Scientist: This site on threonylcarbamoyl-AMP synthase mixes charged side chains, exposed loop backbone and nonpolar patches. How does a binder cover such a surface while making up for the water it strips from polar groups? We start from an 84-residue helical minibinder.

Target: MLQVTPSQISGIIESGGVVAYPTEAVYGLGCDPDNDTAIQKLLAVKQRPWEKGLILIASSFDQLKPYIDLSRVTEAQLQAAFDKWPGPFTFVIPAKADVSPMLRGCFDTIAVRVSAHQDVRAMCYACQKPLVSTSANLAGEQPALTLAEVQTQLGDKIDAVVLGALGQSCQPSTIIDIQTGHIFRQG

Starting binder: QLEELSEEEAKEIGKELAKKWARTVKSLVEVFKEFIEENPGISREILKKIMEYLLEEIALNLDDGHMAMQFEKEKKELEKLFNQ

Predicted structure:
């Protein structure tokens, strides 16, 4: 497992690498959202069925537009997301029809977040695209909170870890259905 | 299997069922019913404790996104087995 800075991540992502990185509350695990082979590698690392879906994390909403079916959301619904973003809020939003099943799972929606975390924003900027995001753990295990825990649980299974600190949140993100405003998890 | 399980044993069973749910396409109800079929001697009271530990463990270790959505729905369905 290589240890890298946020600015060094883009080459690893472009090569189909699976990487761990600090987020607001826990370490995340990610890869190139446009590379199905990389996504399958990430799912195998987690022992996670593709049917459950994954999250996209981004530095701006513009990075997320290619994955979202904007014809199925109202201006008011989008404004509710913009009132929360950048921030620890994940919205479940209608997905474009051509979004990979590896990202959206067996759903016609995709889970997305515009992060306020400095290192996450730096990584997404360096890559010029969003990253796949999920917690840095084997499925059903506790998420990694430290570099040592990433190394112990995942160190022989992933390509790199991004050096940095967790954010100030003690809670995972709040998860909201953009169309109904229903809160699936309160952060 | 056991007429009495320690709190630690029930909690460990809950954790193992949570891992199974996270790693398969089966619903919580399917995962829990398979456990019941494999362990026919466990009382309803102890099964309820195991269910509570299972739900707690999932809630503590959720990934963001669709898993939280799925868990909310499936938690309600599993709890119906013990309501009334």
């Amino acid at each position: 497992m290589l240890q890298v800075t946020p600015s060094q991540i883009s080459g690893i992502i472009e090569s189909g690498g699976v990487v761990a990185y600090p987020t607001e509350a826990v370490y995340g695990l990610g890869c190139d959202p446009d590379n199905d082979t990389a996504i399958q590698k990430l799912l195998a690392v987690k022992q996670r069925p593709w049917e459950k879906g994954l999250i996209l994390i981004a530095s701006s909403f513009d990075q997320l537009k290619p994955y979202i079916d904007l014809s199925r959301v109202t201006e008011a619904q989008l404004q509710a997301a913009f009132d929360k973003w950048p921030g620890p809020f994940t919205f479940v939003i209608p997905a474009k029809a051509d979004v990979s099943p590896m990202l959206r799972g067996c759903f016609d929606t995709i889970a997305v977040r515009v992060s306020a975390h400095q290192d996450v924003r730096a990584m997404c900027y360096a890559c010029q695209k969003p990253l796949v995001s999920t917690s840095a753990n084997l499925a059903g295990e506790q998420p990694a909170l430290t570099l040592a825990e990433v190394q112990t649980q995942l160190g022989d299974k992933i390509d790199a870890v991004v050096l940095g600190a967790l954010g100030q949140s003690c809670q995972p993100s709040t998860i909201i259905d953009i169309q109904t405003g229903h809160i699936f998890r309160q952060g | 299997q056991l007429e009495e399980l320690s709190e630690e044993e029930a909690k460990e069973i809950g954790k193992e069922l949570a891992k199974k749910w996270a790693r398969t396409v089966k619903s919580l109800v399917e995962v829990f019913k398979e456990f019941i079929e494999e362990n026919p001697g466990i009382s309803r009271e102890i099964l309820k404790k195991i269910m509570e530990y299972l739900l707690e463990e999932i809630a503590l270790n959720l990934d963001d996104g669709h898993m939280a959505m799925q868990f909310e729905k499936e938690k309600k369905e599993l709890e119906k087995l013990f309501n009334q």

Colleague: Mutations let us examine that, each design being compared with the baseline, the best so far. All structures and binding effects here are computed, so they are plausible estimates rather than measurements.

Scientist: Binder Glu72 hydrogen-bonds to and rests against target His182, while binder Lys80 has no lasting contact. What does E72D/K80E do to binding?

Colleague: Nothing notable; predicted binding holds steady, and the baseline stays. Asp72 keeps the hydrogen bond without the packing, suggesting that the packing matters little.

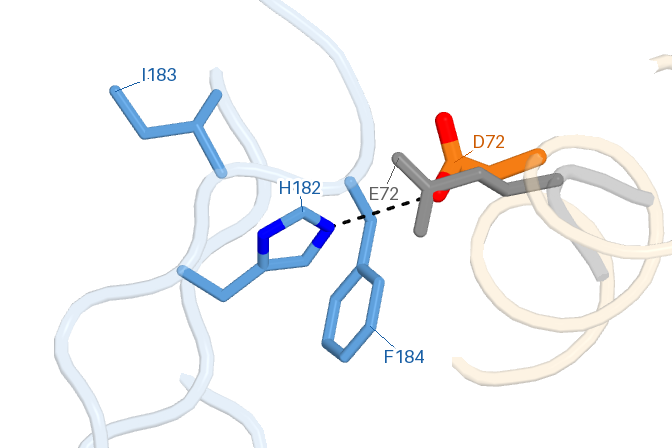
E72D beside target His182, Ile183 and Phe184, with the old side chain gray, the new one orange and target residues blue. Throughout, dashed lines are the polar contacts of just the one model drawn; the text counts only contacts that most of the models share.

Scientist: Binder Val25, in a loop, lies against target Pro49 and Glu51. I claim V25G and the baseline bind about equally. True or false?

Colleague: True, as predicted, so it isn't kept. Gly25 only grazes those residues. Either that contact is dispensable or small shifts elsewhere compensate.

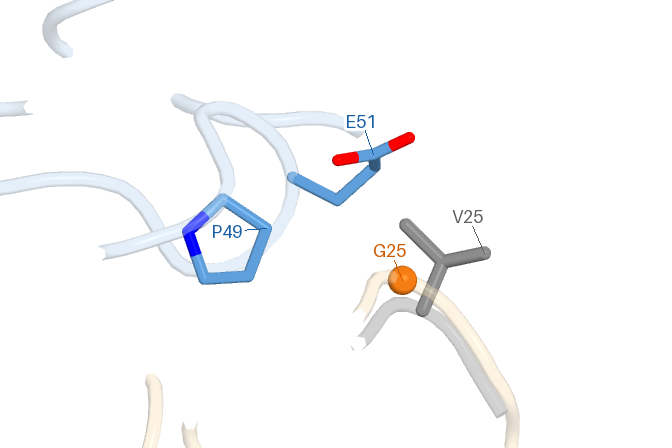
V25G with target Pro49 and Glu51.

Scientist: T24S/E72D revisits the contact with target His182 and alters binder Thr24, whose loop backbone hydrogen-bonds to target Lys52. Is it enhancing, neutral or detrimental?

Colleague: Neutral in the prediction, leaving the baseline unchanged. Ser24 keeps the backbone bond, which needs no threonine methyl group, and Asp72 now scarcely reaches the target.

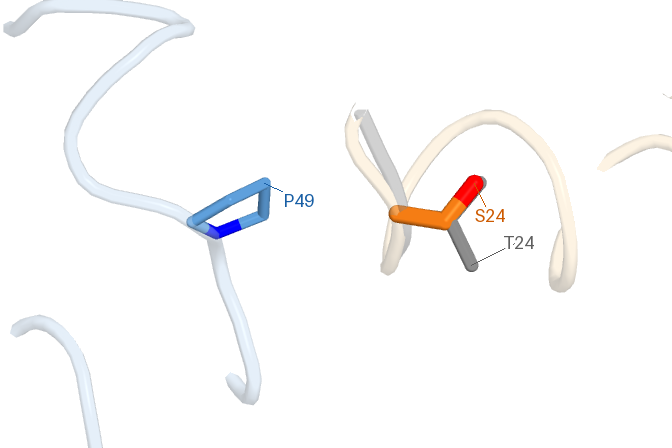
T24S near target Pro49.

Scientist: Binder loop residue Asp64 forms salt bridges with target Arg113 and Arg185, hydrogen-bonds to Ser173 and touches Ile55. Binder His66, in helix 4, sits against target Arg104, Phe107 and Ile110 and hydrogen-bonds to Thr109. With D64H/H66F, is binding tightened or loosened?

Colleague: Greatly loosened, by the look of the prediction, and the pair is dropped. No reliable bound arrangement emerges, so there are no new contacts to read. Losing the carboxylate between the arginines could be costly, as could losing histidine's hydrogen bonds.

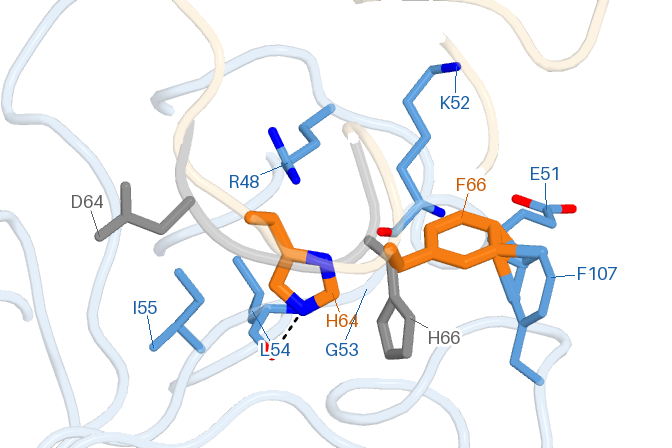
D64H/H66F amid target Arg48, Lys52, Ile55 and Phe107.

Scientist: H66L/M67E replaces that histidine and its neighbour Met67, which leans on target Arg48 and Lys52. Would it bind better or worse than the baseline?

Colleague: Neither; it is predicted to be about the same and isn't adopted. Leu66 gives up the hydrogen bonds but fits against target Val92, Arg104, Phe107 and Ala111, while binder Glu67 forms a salt bridge with target Arg48. Histidine appears replaceable, although a gain at one position might mask a loss at the other.

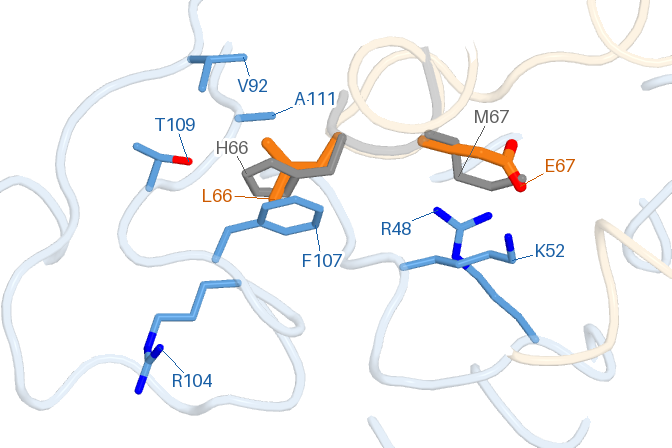
H66L/M67E with target Arg48, Lys52, Val92, Arg104 and Phe107.

Scientist: Binder Gln70, in helix 4, touches target Phe107. T24S/Q70M changes it along with the threonine bonded to target Lys52. Would binding be weaker or stronger?

Colleague: Stronger, most likely, according to the prediction, and this becomes the baseline. Met70 contacts both target Lys52 and Phe107, while binder Ser24 loses its backbone bond. Flexible, nonpolar methionine plausibly suits the aromatic ring and lysine's hydrocarbon stem, though no design tests Q70M alone.

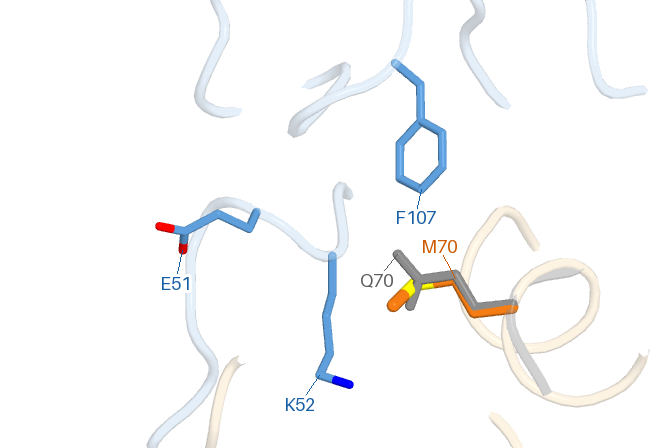
Q70M beside target Glu51, Lys52 and Phe107.

Scientist: Binder Ala68, also in helix 4, just brushes target Ile175, Phe184 and Arg185. What does A68Q do to binding?

Colleague: Predicted binding holds steady, so alanine stays. Gln68 settles against target Ile175 and Arg185, but binder Asp63 loses its links to target Lys46 and Ser135, perhaps cancelling the benefit.

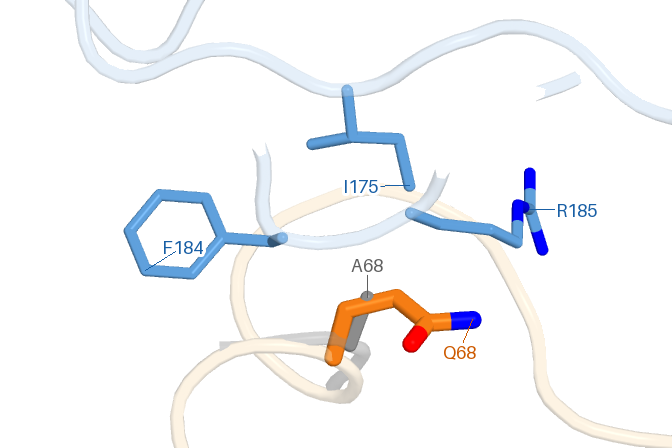
A68Q with target Ile175, Phe184 and Arg185.

Scientist: Binder Lys19, in helix 1, touches target Gly140 and pairs with Glu141, and binder His66 still bonds to target Thr109. K19N/H66F binds about as well as the baseline: true or false?

Colleague: False; it is predicted to bind far worse and is discarded. Its placement is too uncertain for contacts to explain why. The mutations remove a charge and a hydrogen-bonding ring, and either loss might matter.

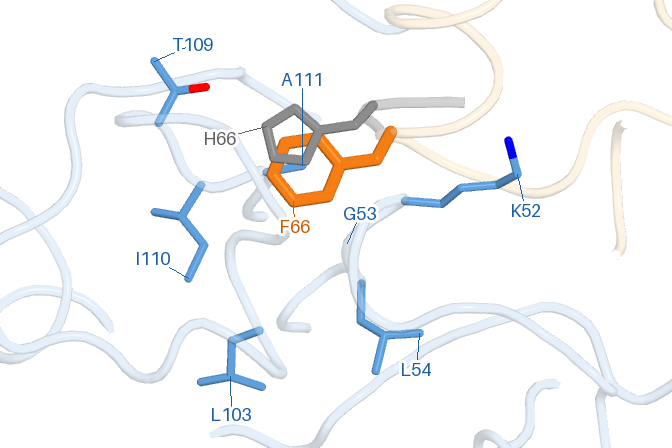
H66F among target Lys52, Gly53, Thr109 and Ile110.

Scientist: M70W replaces the methionine lying against target Lys52 and Phe107. How would you classify its effect on affinity?

Colleague: Neutral, as modelled, and Met70 remains. Trp70 contacts target Cys106 and Phe107. Both side chains offer sizeable nonpolar surfaces, which may be why they fare alike.

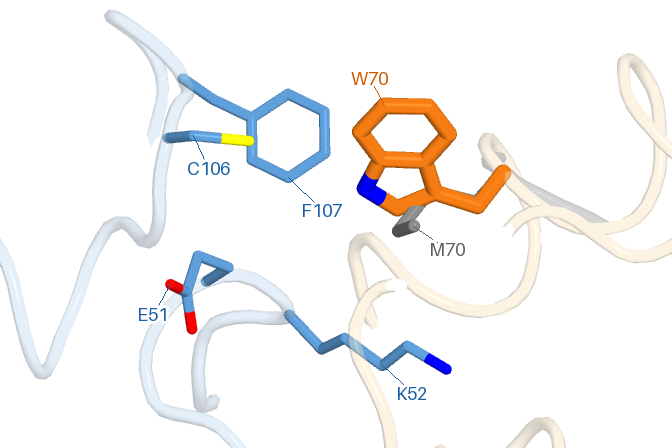
M70W near target Lys52, Cys106 and Phe107.

Scientist: In the binder's loops, Ser24 skims target Pro49 and Lys52, and Gly65 makes only faint contact with target Ile55, Thr90, Ala111 and Ile175. Does S24D/G65L tighten or loosen binding?

Colleague: It loosens predicted binding sharply, so neither mutation is kept. There is no dependable complex to inspect. Leucine may crowd the target or disfavor a turn that glycine allows, but Asp24 could also contribute.

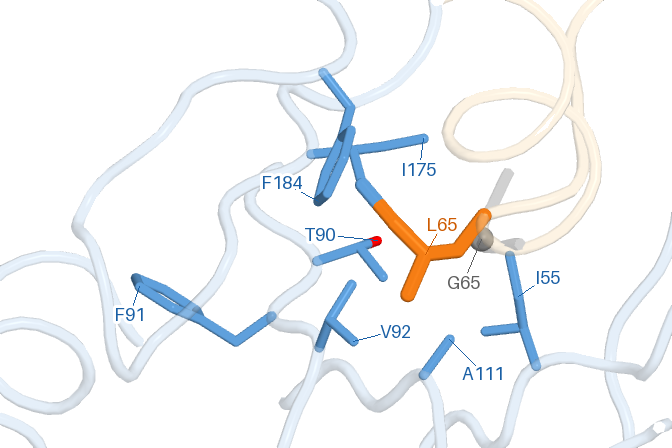
G65L with target Ile55, Thr90, Ala111 and Ile175.

Scientist: Binder Asn61, in helix 3, lies along target Glu141, Gln142 and Pro143, while binder Leu81, in helix 4, has no persistent contact. Would N61V/L81F bind better or worse?

Colleague: Better, the prediction says, and both mutations enter the baseline. Val61 covers target Gly140, Glu141 and Gln142, and binder Phe81 stays off the interface. Valine may fit that target loop more snugly, or phenylalanine may steady the binder's fold; their effects aren't separated.

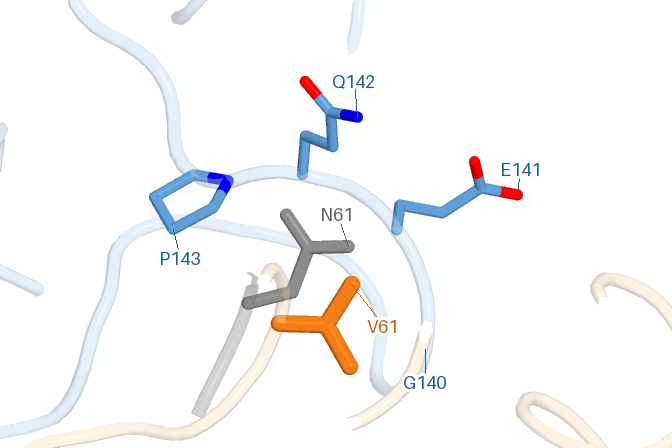
N61V alongside target Gly140, Glu141, Gln142 and Pro143.

Scientist: Binder Met67 still rests on target Arg48 and Lys52. Would M67E alone make binding weaker or stronger?

Colleague: Slightly stronger is the expectation, and it is carried forward. Glu67 forms salt bridges with both residues while still lying against the lysine. Complementary charge probably helps, with the cost of shedding water perhaps limiting the gain.

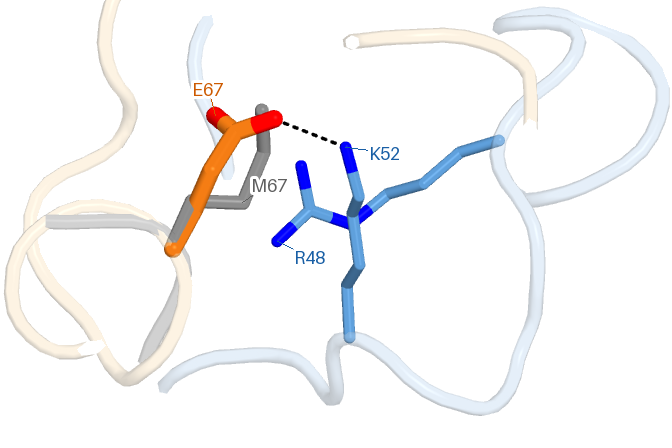
M67E with target Arg48 and Lys52.

Scientist: Binder Glu57, in helix 3, now hydrogen-bonds to target Gln142, and binder His66 retains its bonds to target Thr109. What does E57Y/H66F do?

Colleague: It weakens predicted binding, so the baseline stands. Tyr57 bonds to the backbone of target Gly140 instead. Phe66 touches target Lys52, Gly53, Arg104, Phe107, Thr109 and Ile110, but its ring cannot replace the hydrogen bonds. Broader packing may not repay the lost polar contacts, though either mutation could be responsible.

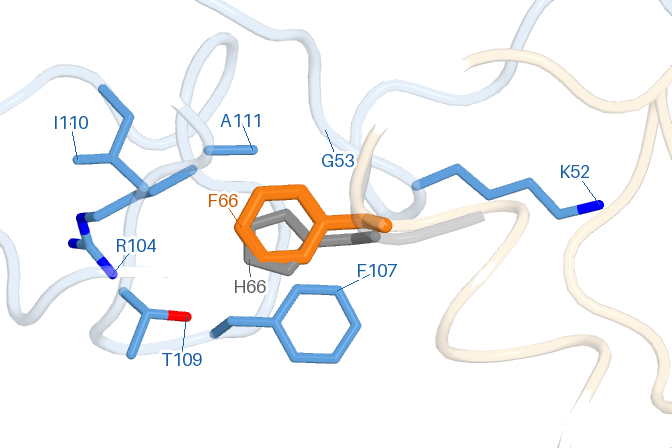
H66F beside target Lys52, Arg104, Phe107 and Thr109.

Scientist: Binder Val61 lies along target Gly140 to Gln142. Binder loop residue Asp63 pairs with target Arg48 and hydrogen-bonds to Thr134 and the Ser135 backbone. My claim is that V61H/D63L matches the baseline. True or false?

Colleague: False; it is computed to bind worse and is set aside. His61 hydrogen-bonds to target Gln142, but binder Leu63 makes only a backbone bond to target Arg185. Binder Asp64 also loses its links to target Arg113 and Ser173, gaining Thr134. Leucine plausibly disrupts this polar network, although His61 may share the blame.

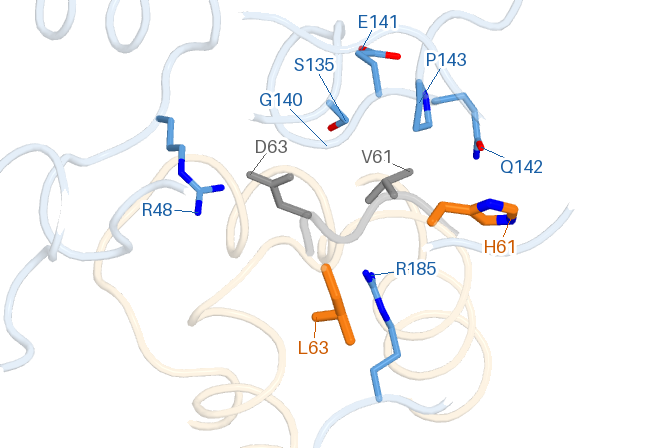
V61H/D63L with target Arg48, Ser135, Gln142 and Arg185.

Scientist: Which design is best overall?

Colleague: The one carrying T24S/N61V/M67E/Q70M/L81F. It is predicted to bind far better than the start, with a confidently modelled interface.

Its sequence: QLEELSEEEAKEIGKELAKKWARSVKSLVEVFKEFIEENPGISREILKKIMEYLLEEIALVLDDGHEAMMFEKEKKELEKFFNQ

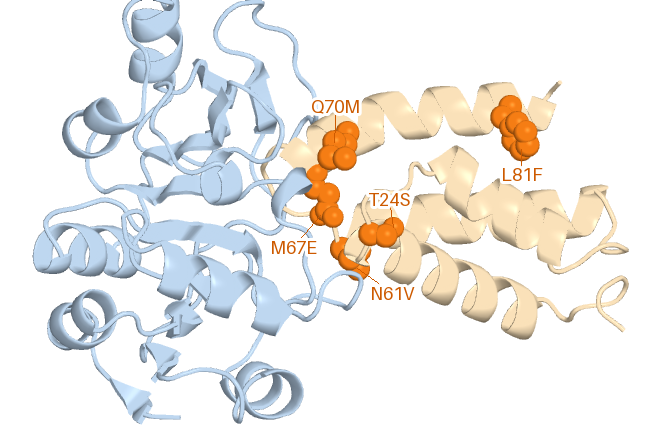
The final complex, with the target pale blue, the binder pale orange and side chains that differ from the start as orange spheres.

Scientist: What does this target want from a binder?

Colleague: The predictions favor acidic side chains at binder positions 63, 64 and 67, facing target Arg48, Lys52, Arg113 and Arg185. Around target Phe107, they favor a sizeable nonpolar residue at binder position 70, with tryptophan no better than methionine, beside the unvaried Met69. Histidine suits position 66, and leucine is tolerated alongside Glu67. Binder Lys19, Arg23 and Val61 engage the target loop around Glu141 through positive charge and compact packing, though valine's benefit is seen only together with Phe81.

The predictions are fairly indifferent to the substitutions tried at binder positions 25, 68, 72 and 80. They disfavor every design that carries Phe66, replaces Asp63 or Asp64, or puts leucine at Gly65. Each warning comes from paired mutations, but together they favor keeping that loop compact and acidic, with nonpolar packing and matched charge on the helix that follows.